# Nanobody variants against an actinomycete MerR-type protein

The target was an HTH merR-type domain-containing protein from Actinomycetota, possibly just one domain of it.

Target sequence: MYDEPVYMISVAAKLAGMHPQTLRIYERKKLIDPKRTQGSTRLYSQRDVDRLKLIQMLTQGLGVNLAGVVKIFELQDEIEELQGLMEALQKQTAKLRGALDEELGKIQQSALVPMRRGELVLRKEKC

Starting nanobody, numbered sequentially along the chain: EVQLVESGGGVVQPGGSLRLSCVASRIIFSIFLMAWYRQTPGNQRDWLATIILGEYKYYADSVKGRFTVSRDNAKNTVYLQMNSLRPEDTALYYCRDALRDYWGQGTLVTVSS

Folding the sequences together gives this model.
Amino acid sequence: MYDEPVYMISVAAKLAGMHPQTLRIYERKKLIDPKRTQGSTRLYSQRDVDRLKLIQMLTQGLGVNLAGVVKIFELQDEIEELQGLMEALQKQTAKLRGALDEELGKIQQSALVPMRRGELVLRKEKC
Amino acid sequence: EVQLVESGGGVVQPGGSLRLSCVASRIIFSIFLMAWYRQTPGNQRDWLATIILGEYKYYADSVKGRFTVSRDNAKNTVYLQMNSLRPEDTALYYCRDALRDYWGQGTLVTVSS
């Protein structure tokens, strides 16, 4: 529903408070990506309309030109990539902790005197 | 992945007020765009308000003058202050990172006597 492409360019432009020509410019700059019918008619979703309103807030409200809007979107993509790298590192750290716990378990099983894992870890961190 | 958690919903009488909160679960908070939406059953999500850079605030006509969006960067939190609530404001309220398209799970607001 929100992502359903249902609006013709004239309706989408009216909902966004823009001229249809502006929507075509934004499509050329890859700021929006409307779906096309078999007859190559552009259809816009409510998501597309909200994105058009967002671009208008940036351009007319904050005074950012279109090159600046493109850069804002690029910077947000870079932030998301960095967050993904952080998640990958967190997953790798959890995997290494799991492997350490397994090895400590092997040491406990091969030793005649039991050891607690928390005590071993704390001593290594202090030393 | 950013997770957004809304809170502050509840039951309130007409004319009452509520403050909704939206907390980002990551250290990095979107510096550009946060938005509030609401949804009633069988309908699309309706845009309500957007806050850009913590300063530039935009509202839908249906809520202008009654709702105020704000941001506390130290708490990674965006707020929606809702005043003069009406029964038609009853909905599931969502926050969104509009550029990266992250949504919260929503918080329910019920306005009834």

Every complex was modeled, so structures and binding outcomes alike are predictions, not measurements.

## Binder contacts with Glu87 and the Met57 patch

Arg26Gln + Ile28Leu + Thr50Ile came first, and predicted binding worsened sharply relative to the starting design, the initial incumbent. The binder's Arg26, in CDR1, had formed a salt bridge with target Glu87, which neutral glutamine cannot do. Its Ile28 had only grazed the target, while Thr50 in CDR2 had rested against target Met57. The variant could not be docked reliably, so its new contacts were unknown.

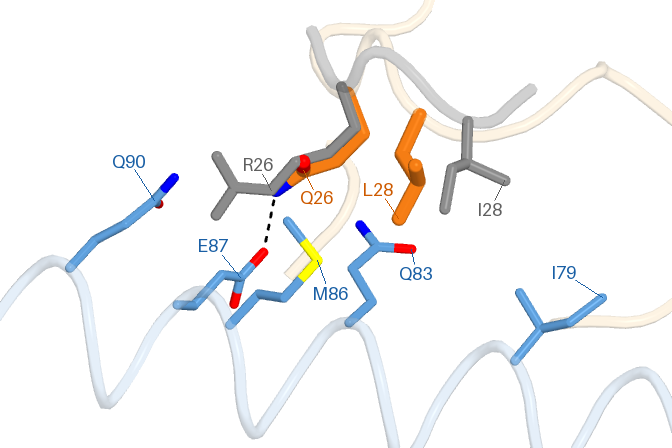
Arg26Gln + Ile28Leu near target Gln83 and Glu87, with old side chains gray, new ones orange and target residues blue. Here and below, any dashes link polar atoms that lie close in one sampled model; some don't hold up in repeat predictions, and the text doesn't count them.

When the binder carried Arg26Tyr + Ile52Val + Arg96Val, its expected affinity fell. Besides removing the charge facing Glu87, this shortened the CDR2 side chain lying against target Leu58 and Leu62. In CDR3, valine could not reproduce Arg96's hydrogen bond to target Tyr2, although it removed a positive charge close to target Arg47. No trustworthy pose emerged to show which change mattered.

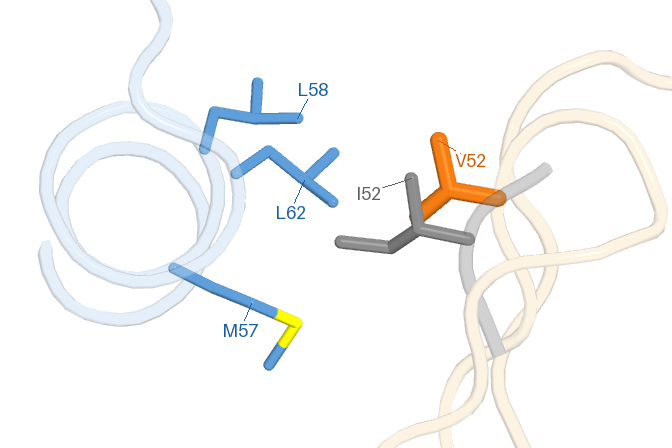
Ile52Val beside target Met57, Leu58 and Leu62.

Arg26Ser + Ile52Gln rendered the binder much less potent in the predictions. Again the placement was uncertain. Serine gave up the charge pairing with Glu87, and glutamine put a polar amide where isoleucine had met two target leucines. Either could plausibly have hurt.

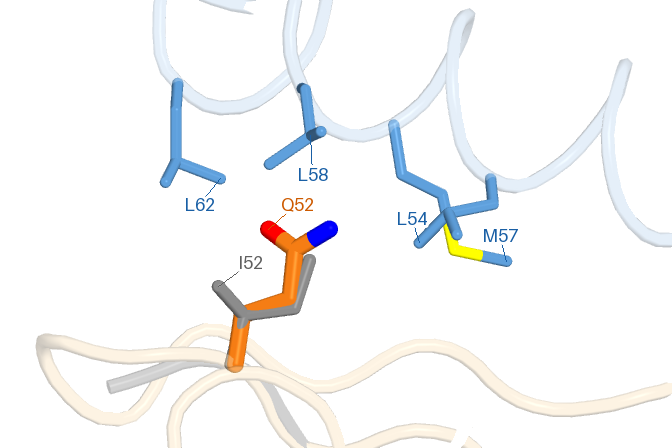
Ile52Gln, overlaid on the earlier pose, with target Leu54, Met57, Leu58 and Leu62.

## CDR3 and the surface around target Phe73

The binder bearing Tyr56Arg + Tyr58Trp + Leu99Ser was predicted to underperform the incumbent. The two CDR2 tyrosines had leaned on target Leu62 and Met57 respectively, and Leu99 in CDR3 had nestled against target Leu54, Phe73 and Gln76. Without a dependable pose, I could only infer that a charged arginine and a small polar serine were poor substitutes on such largely nonpolar surfaces.

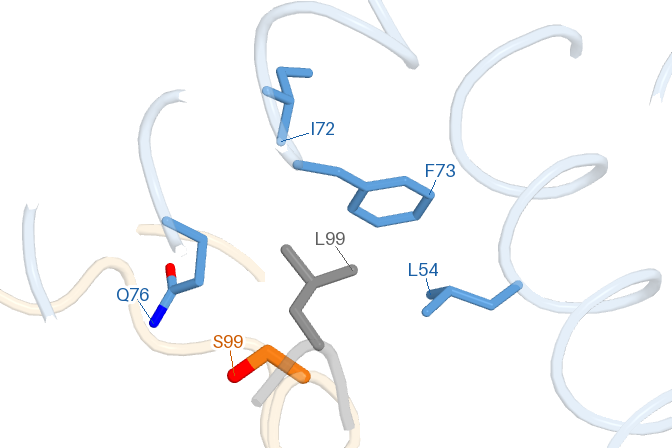
Leu99Ser with target Leu54, Ile72, Phe73 and Gln76.

Next came Arg26Gln + Leu33Gly + Leu99Gln, and modeled binding weakened. The binder's Leu33, in CDR1, and Leu99 had both touched target Leu54. Glycine deleted one side chain and glutamine made the other polar, while the Glu87 salt bridge was also forfeited. The complex was too uncertain to separate these effects.

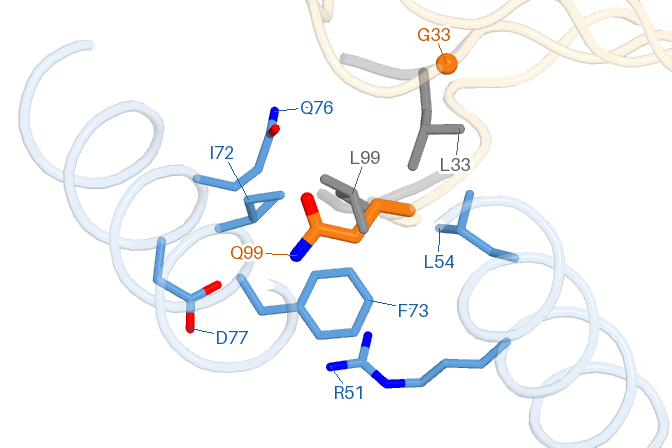
Leu33Gly + Leu99Gln near target Leu54, Phe73 and Gln76.

With Arg26Pro + Ile52Val + Leu99Glu, computed affinity dropped steeply. No convincing arrangement was found, but there were several chemical suspects. Proline removed the charge facing Glu87 and constrained CDR1, valine offered the target leucines less surface, and glutamate brought a negative charge to the site beside target Leu54 and Phe73.

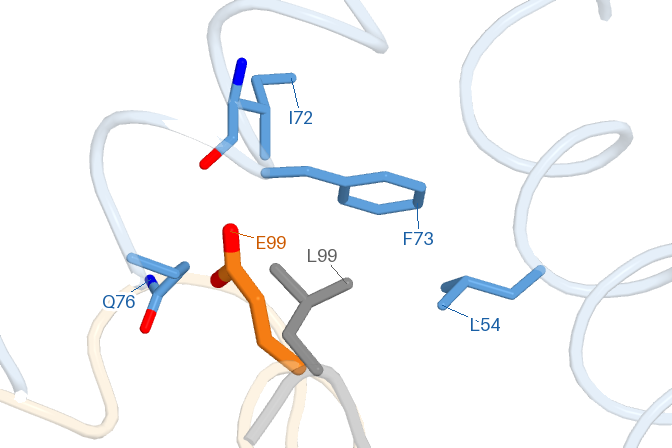
Leu99Glu, overlaid on the earlier pose, with target Leu54, Phe73 and Gln76.

Ile28Leu + Tyr58Val + Leu99Pro made for a far weaker predicted binder, again with no settled pose. Arg26 was intact this time, so keeping it was not enough. Valine removed the ring that had lain against target Met57, and proline may have distorted CDR3 while shortening its reach toward target Phe73.

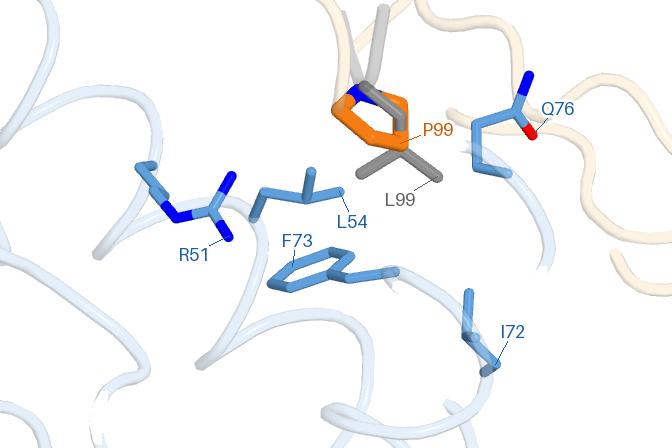
Leu99Pro near target Leu54, Phe73 and Gln76.

The variant with Ser30Asn + Leu99Ile + Arg100Lys outperformed the incumbent in the modeling and took its place. Asn30 in CDR1 only brushed the target, much as serine had. Ile99 kept leucine's contacts with target Phe73 and Gln76 but not Leu54. Arg100 had touched target Glu80 and hydrogen-bonded to Gln83, whereas Lys100 lay against Gln76 and Glu80 and formed a salt bridge with Asp77. That pairing suited this acidic stretch of helix, though no swap was tested alone.

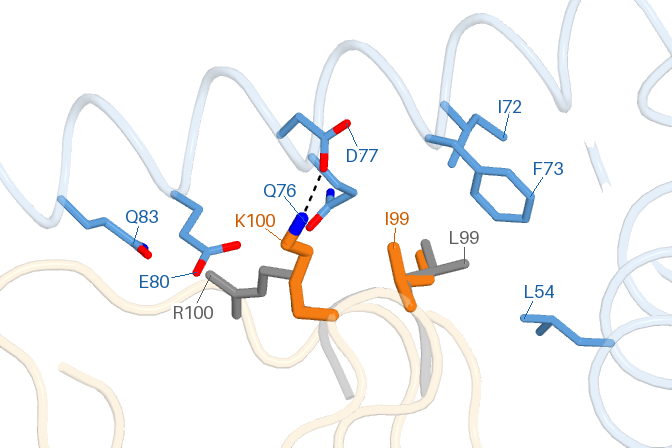
Leu99Ile + Arg100Lys with target Phe73, Gln76, Asp77 and Glu80.

Tyr56Leu + Ile99Gly + Asp101Trp followed, and predicted binding declined. Leu56 still met target Leu62 and also reached Gly61. Gly99, however, lost the contact with target Phe73, and Trp101 merely rested against target Arg47, where aspartate had made a salt bridge. Those CDR3 losses probably outweighed several new CDR2 contacts around target Met57 and Leu62.

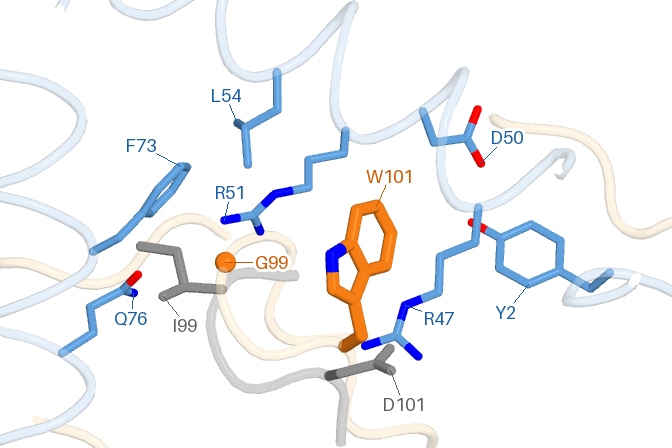
Ile99Gly + Asp101Trp with target Arg47, Leu54, Phe73 and Gln76.

## CDR1 and CDR3 along the target's Gln76 helix

Once the binder carried Phe29Trp + Leu33Phe + Ile99Arg, its expected affinity rose, making it the new incumbent. Phe29 had scarcely reached target Gln83, but Trp29 spread across Gln76, Ile79, Glu80 and Gln83. Phe33 kept leucine's contact with target Leu54 and added Leu58, Ile72, Phe73 and Gln76.

Arg99 stayed against target Phe73, reached Leu54, formed a salt bridge with Asp77, and hydrogen-bonded to Arg51, Gln76 and the Phe73 backbone. The larger rings plausibly covered more of the target, but all three swaps added contacts, so none could claim the gain.

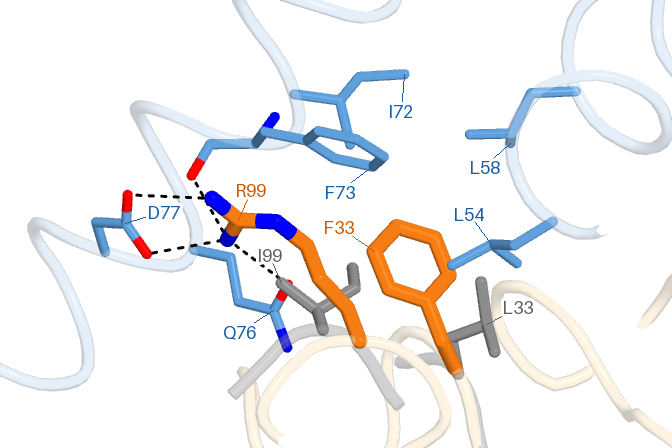
Leu33Phe + Ile99Arg with target Leu54, Leu58, Ile72, Phe73, Gln76 and Asp77.

Arg26Leu + Trp29Gln + Lys100Ile left the binder far less potent in the predictions. Leu26 lost the salt bridge to target Glu87, and Gln29 made no lasting contact where tryptophan had covered four residues. Ile100 touched target Glu80 but could not replace lysine's salt bridges to Asp77 and Glu80. Stripping two positive charges and a large ring from an acidic helix was the likely problem.

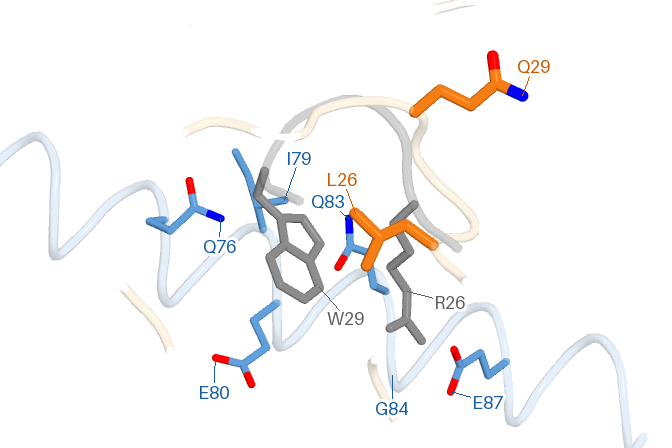
Arg26Leu + Trp29Gln near target Gln76, Glu80, Gln83 and Glu87.

The binder with Trp29Asp + Phe32Ser trailed the incumbent in predicted binding. Both CDR1 rings gave way to small polar groups. Asp29 only skimmed target Gln83, and Ser32 only skimmed Gln76, where phenylalanine had pressed against Ile72, Gln76 and Ile79. Lost packing seemed the simplest explanation, and aspartate's charge may also have been unwelcome on this helix.

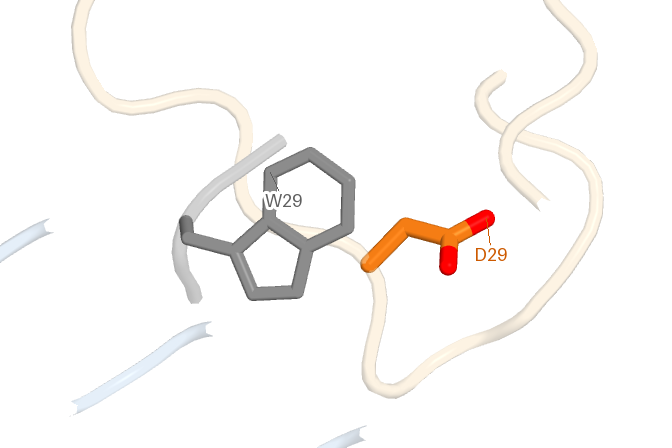
Trp29Asp, with the old binder overlaid on the new pose and no target residue close enough to draw.

For Trp29Phe + Arg99Leu, predicted binding held about level, and the incumbent stayed. Phe29 retreated to a glancing contact with target Gln83. Leu99 gave up arginine's hydrogen bonds and salt bridge but fitted against target Leu54, Phe73 and Gln76. The contacts did not explain why so many losses cost so little. Leucine may have suited the site well enough to offset the smaller ring.

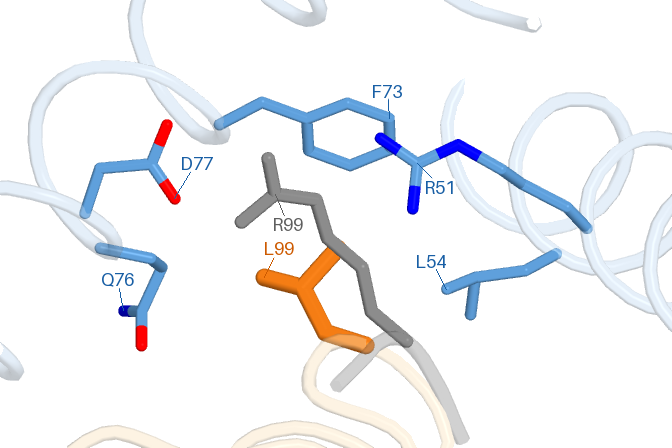
Arg99Leu with target Leu54, Phe73, Gln76 and Asp77.

With Ile28Gly + Arg99Ile, computed affinity went up, and this variant became the incumbent. Ile28 had made only faint contact with target Ile79 and Gln83, whereas Gly28 formed a backbone hydrogen bond to Gln83. Ile99 dropped arginine's polar network and simply sat against target Phe73 and Gln76.

Elsewhere, binder Tyr37, Gln44 and Ile52 gained contacts with target Asp50, Gln46 and Leu62 respectively, while Phe32 and Phe33 lost some. Glycine may have let CDR1 settle differently, or isoleucine may have been cheaper to bury than arginine. The paired swaps left that open.

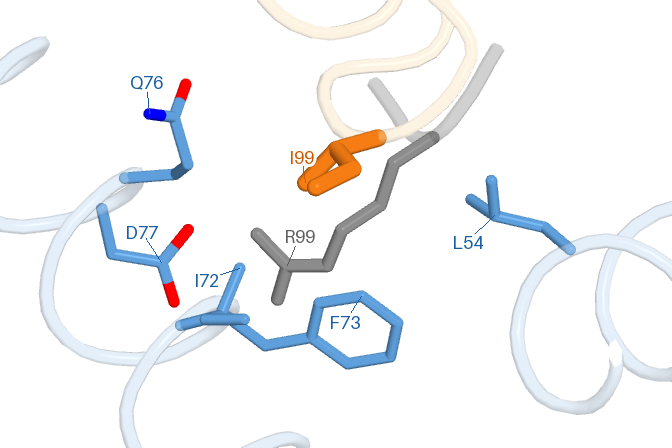
Arg99Ile with target Leu54, Phe73, Gln76 and Asp77.

Trp29Ser + Ile52Leu + Ile99Tyr rendered the binder less potent in the modeling. Ser29 lost tryptophan's contact with target Glu80, and Leu52 kept target Met57 and Leu62 but let go of Leu58. Tyr99 touched much more than isoleucine had, adding target Arg51, Leu54 and Asp77, with hydrogen bonds to Arg51, Asp77 and the Phe73 backbone. Those additions either did not help or failed to cover the other losses.

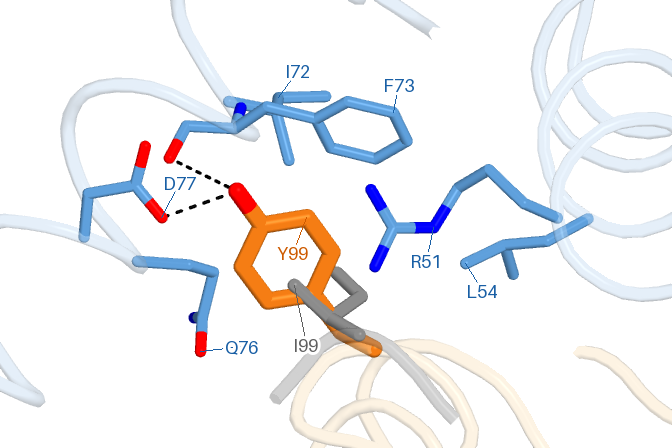
Ile99Tyr with target Arg51, Leu54, Phe73, Gln76 and Asp77.

The binder bearing Arg26Lys + Tyr58Glu + Ile99Gln was predicted to fall short of the incumbent. Lys26 preserved the salt bridge to target Glu87, and Glu58 still touched target Met57. Gln99 kept target Phe73 and Gln76 and added a hydrogen bond to Arg51, while binder Tyr102 lost its packing against target Glu80. With most contacts intact, the cause was unclear, though placing polar groups against methionine and phenylalanine may have been costly.

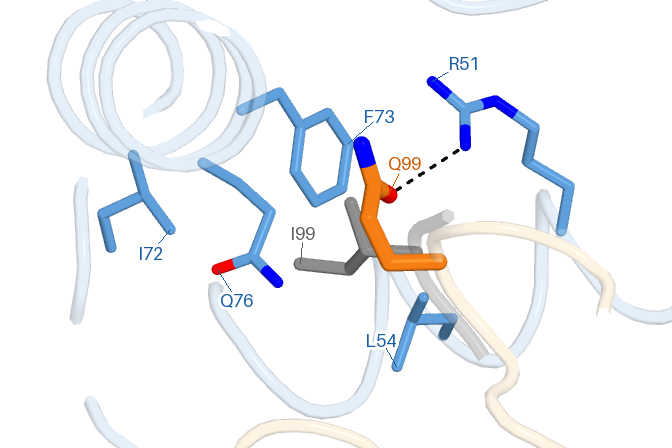
Ile99Gln with target Arg51, Leu54, Phe73 and Gln76.

## The whole interface

The best design overall was the Ile28Gly + Arg99Ile variant, which differed from the start by Ile28Gly + Phe29Trp + Ser30Asn + Leu33Phe + Leu99Ile + Arg100Lys. It was predicted to bind far better than the starting nanobody, although its modeled interface was only moderately certain.

Final sequence: EVQLVESGGGVVQPGGSLRLSCVASRIGWNIFFMAWYRQTPGNQRDWLATIILGEYKYYADSVKGRFTVSRDNAKNTVYLQMNSLRPEDTALYYCRDAIKDYWGQGTLVTVSS

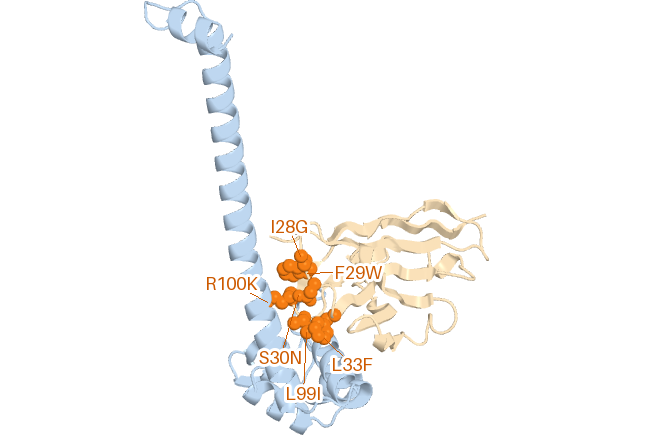
The final complex, with the target pale blue, the binder pale orange and side chains that differ from the start as orange spheres.

Since swaps always came in groups, the preferences at single positions were inferences. The predictions favored complementary charges: binder Arg26 against target Glu87, Lys100 against Asp77 and Glu80, and Asp101 against Arg47. They also favored a compact hydrophobic residue at binder position 99, with isoleucine against target Phe73 and Gln76, although arginine was workable.

In CDR1, the favored combination put rings at 29 and 33, facing target Glu80 and Ile72 respectively, while Gly28 and Asn30 hydrogen-bonded to target Gln83 and Gln76. Binder Trp47, Thr50, Ile52, Tyr56 and Tyr58 supplied uncharged cover for target Met57, Leu58 and Leu62. Framework Tyr37, Gln44 and Trp103, never varied, met the target around its N-terminus, Gln46 and Asp50.

The predictions argued against combinations that removed those salt bridges, replaced CDR1 rings with small polar residues, put polar or charged groups on the Met57 patch, or placed glycine, proline, serine, glutamine or glutamate at 99. Extra hydrogen bonds at 99 were no guarantee of better predicted binding.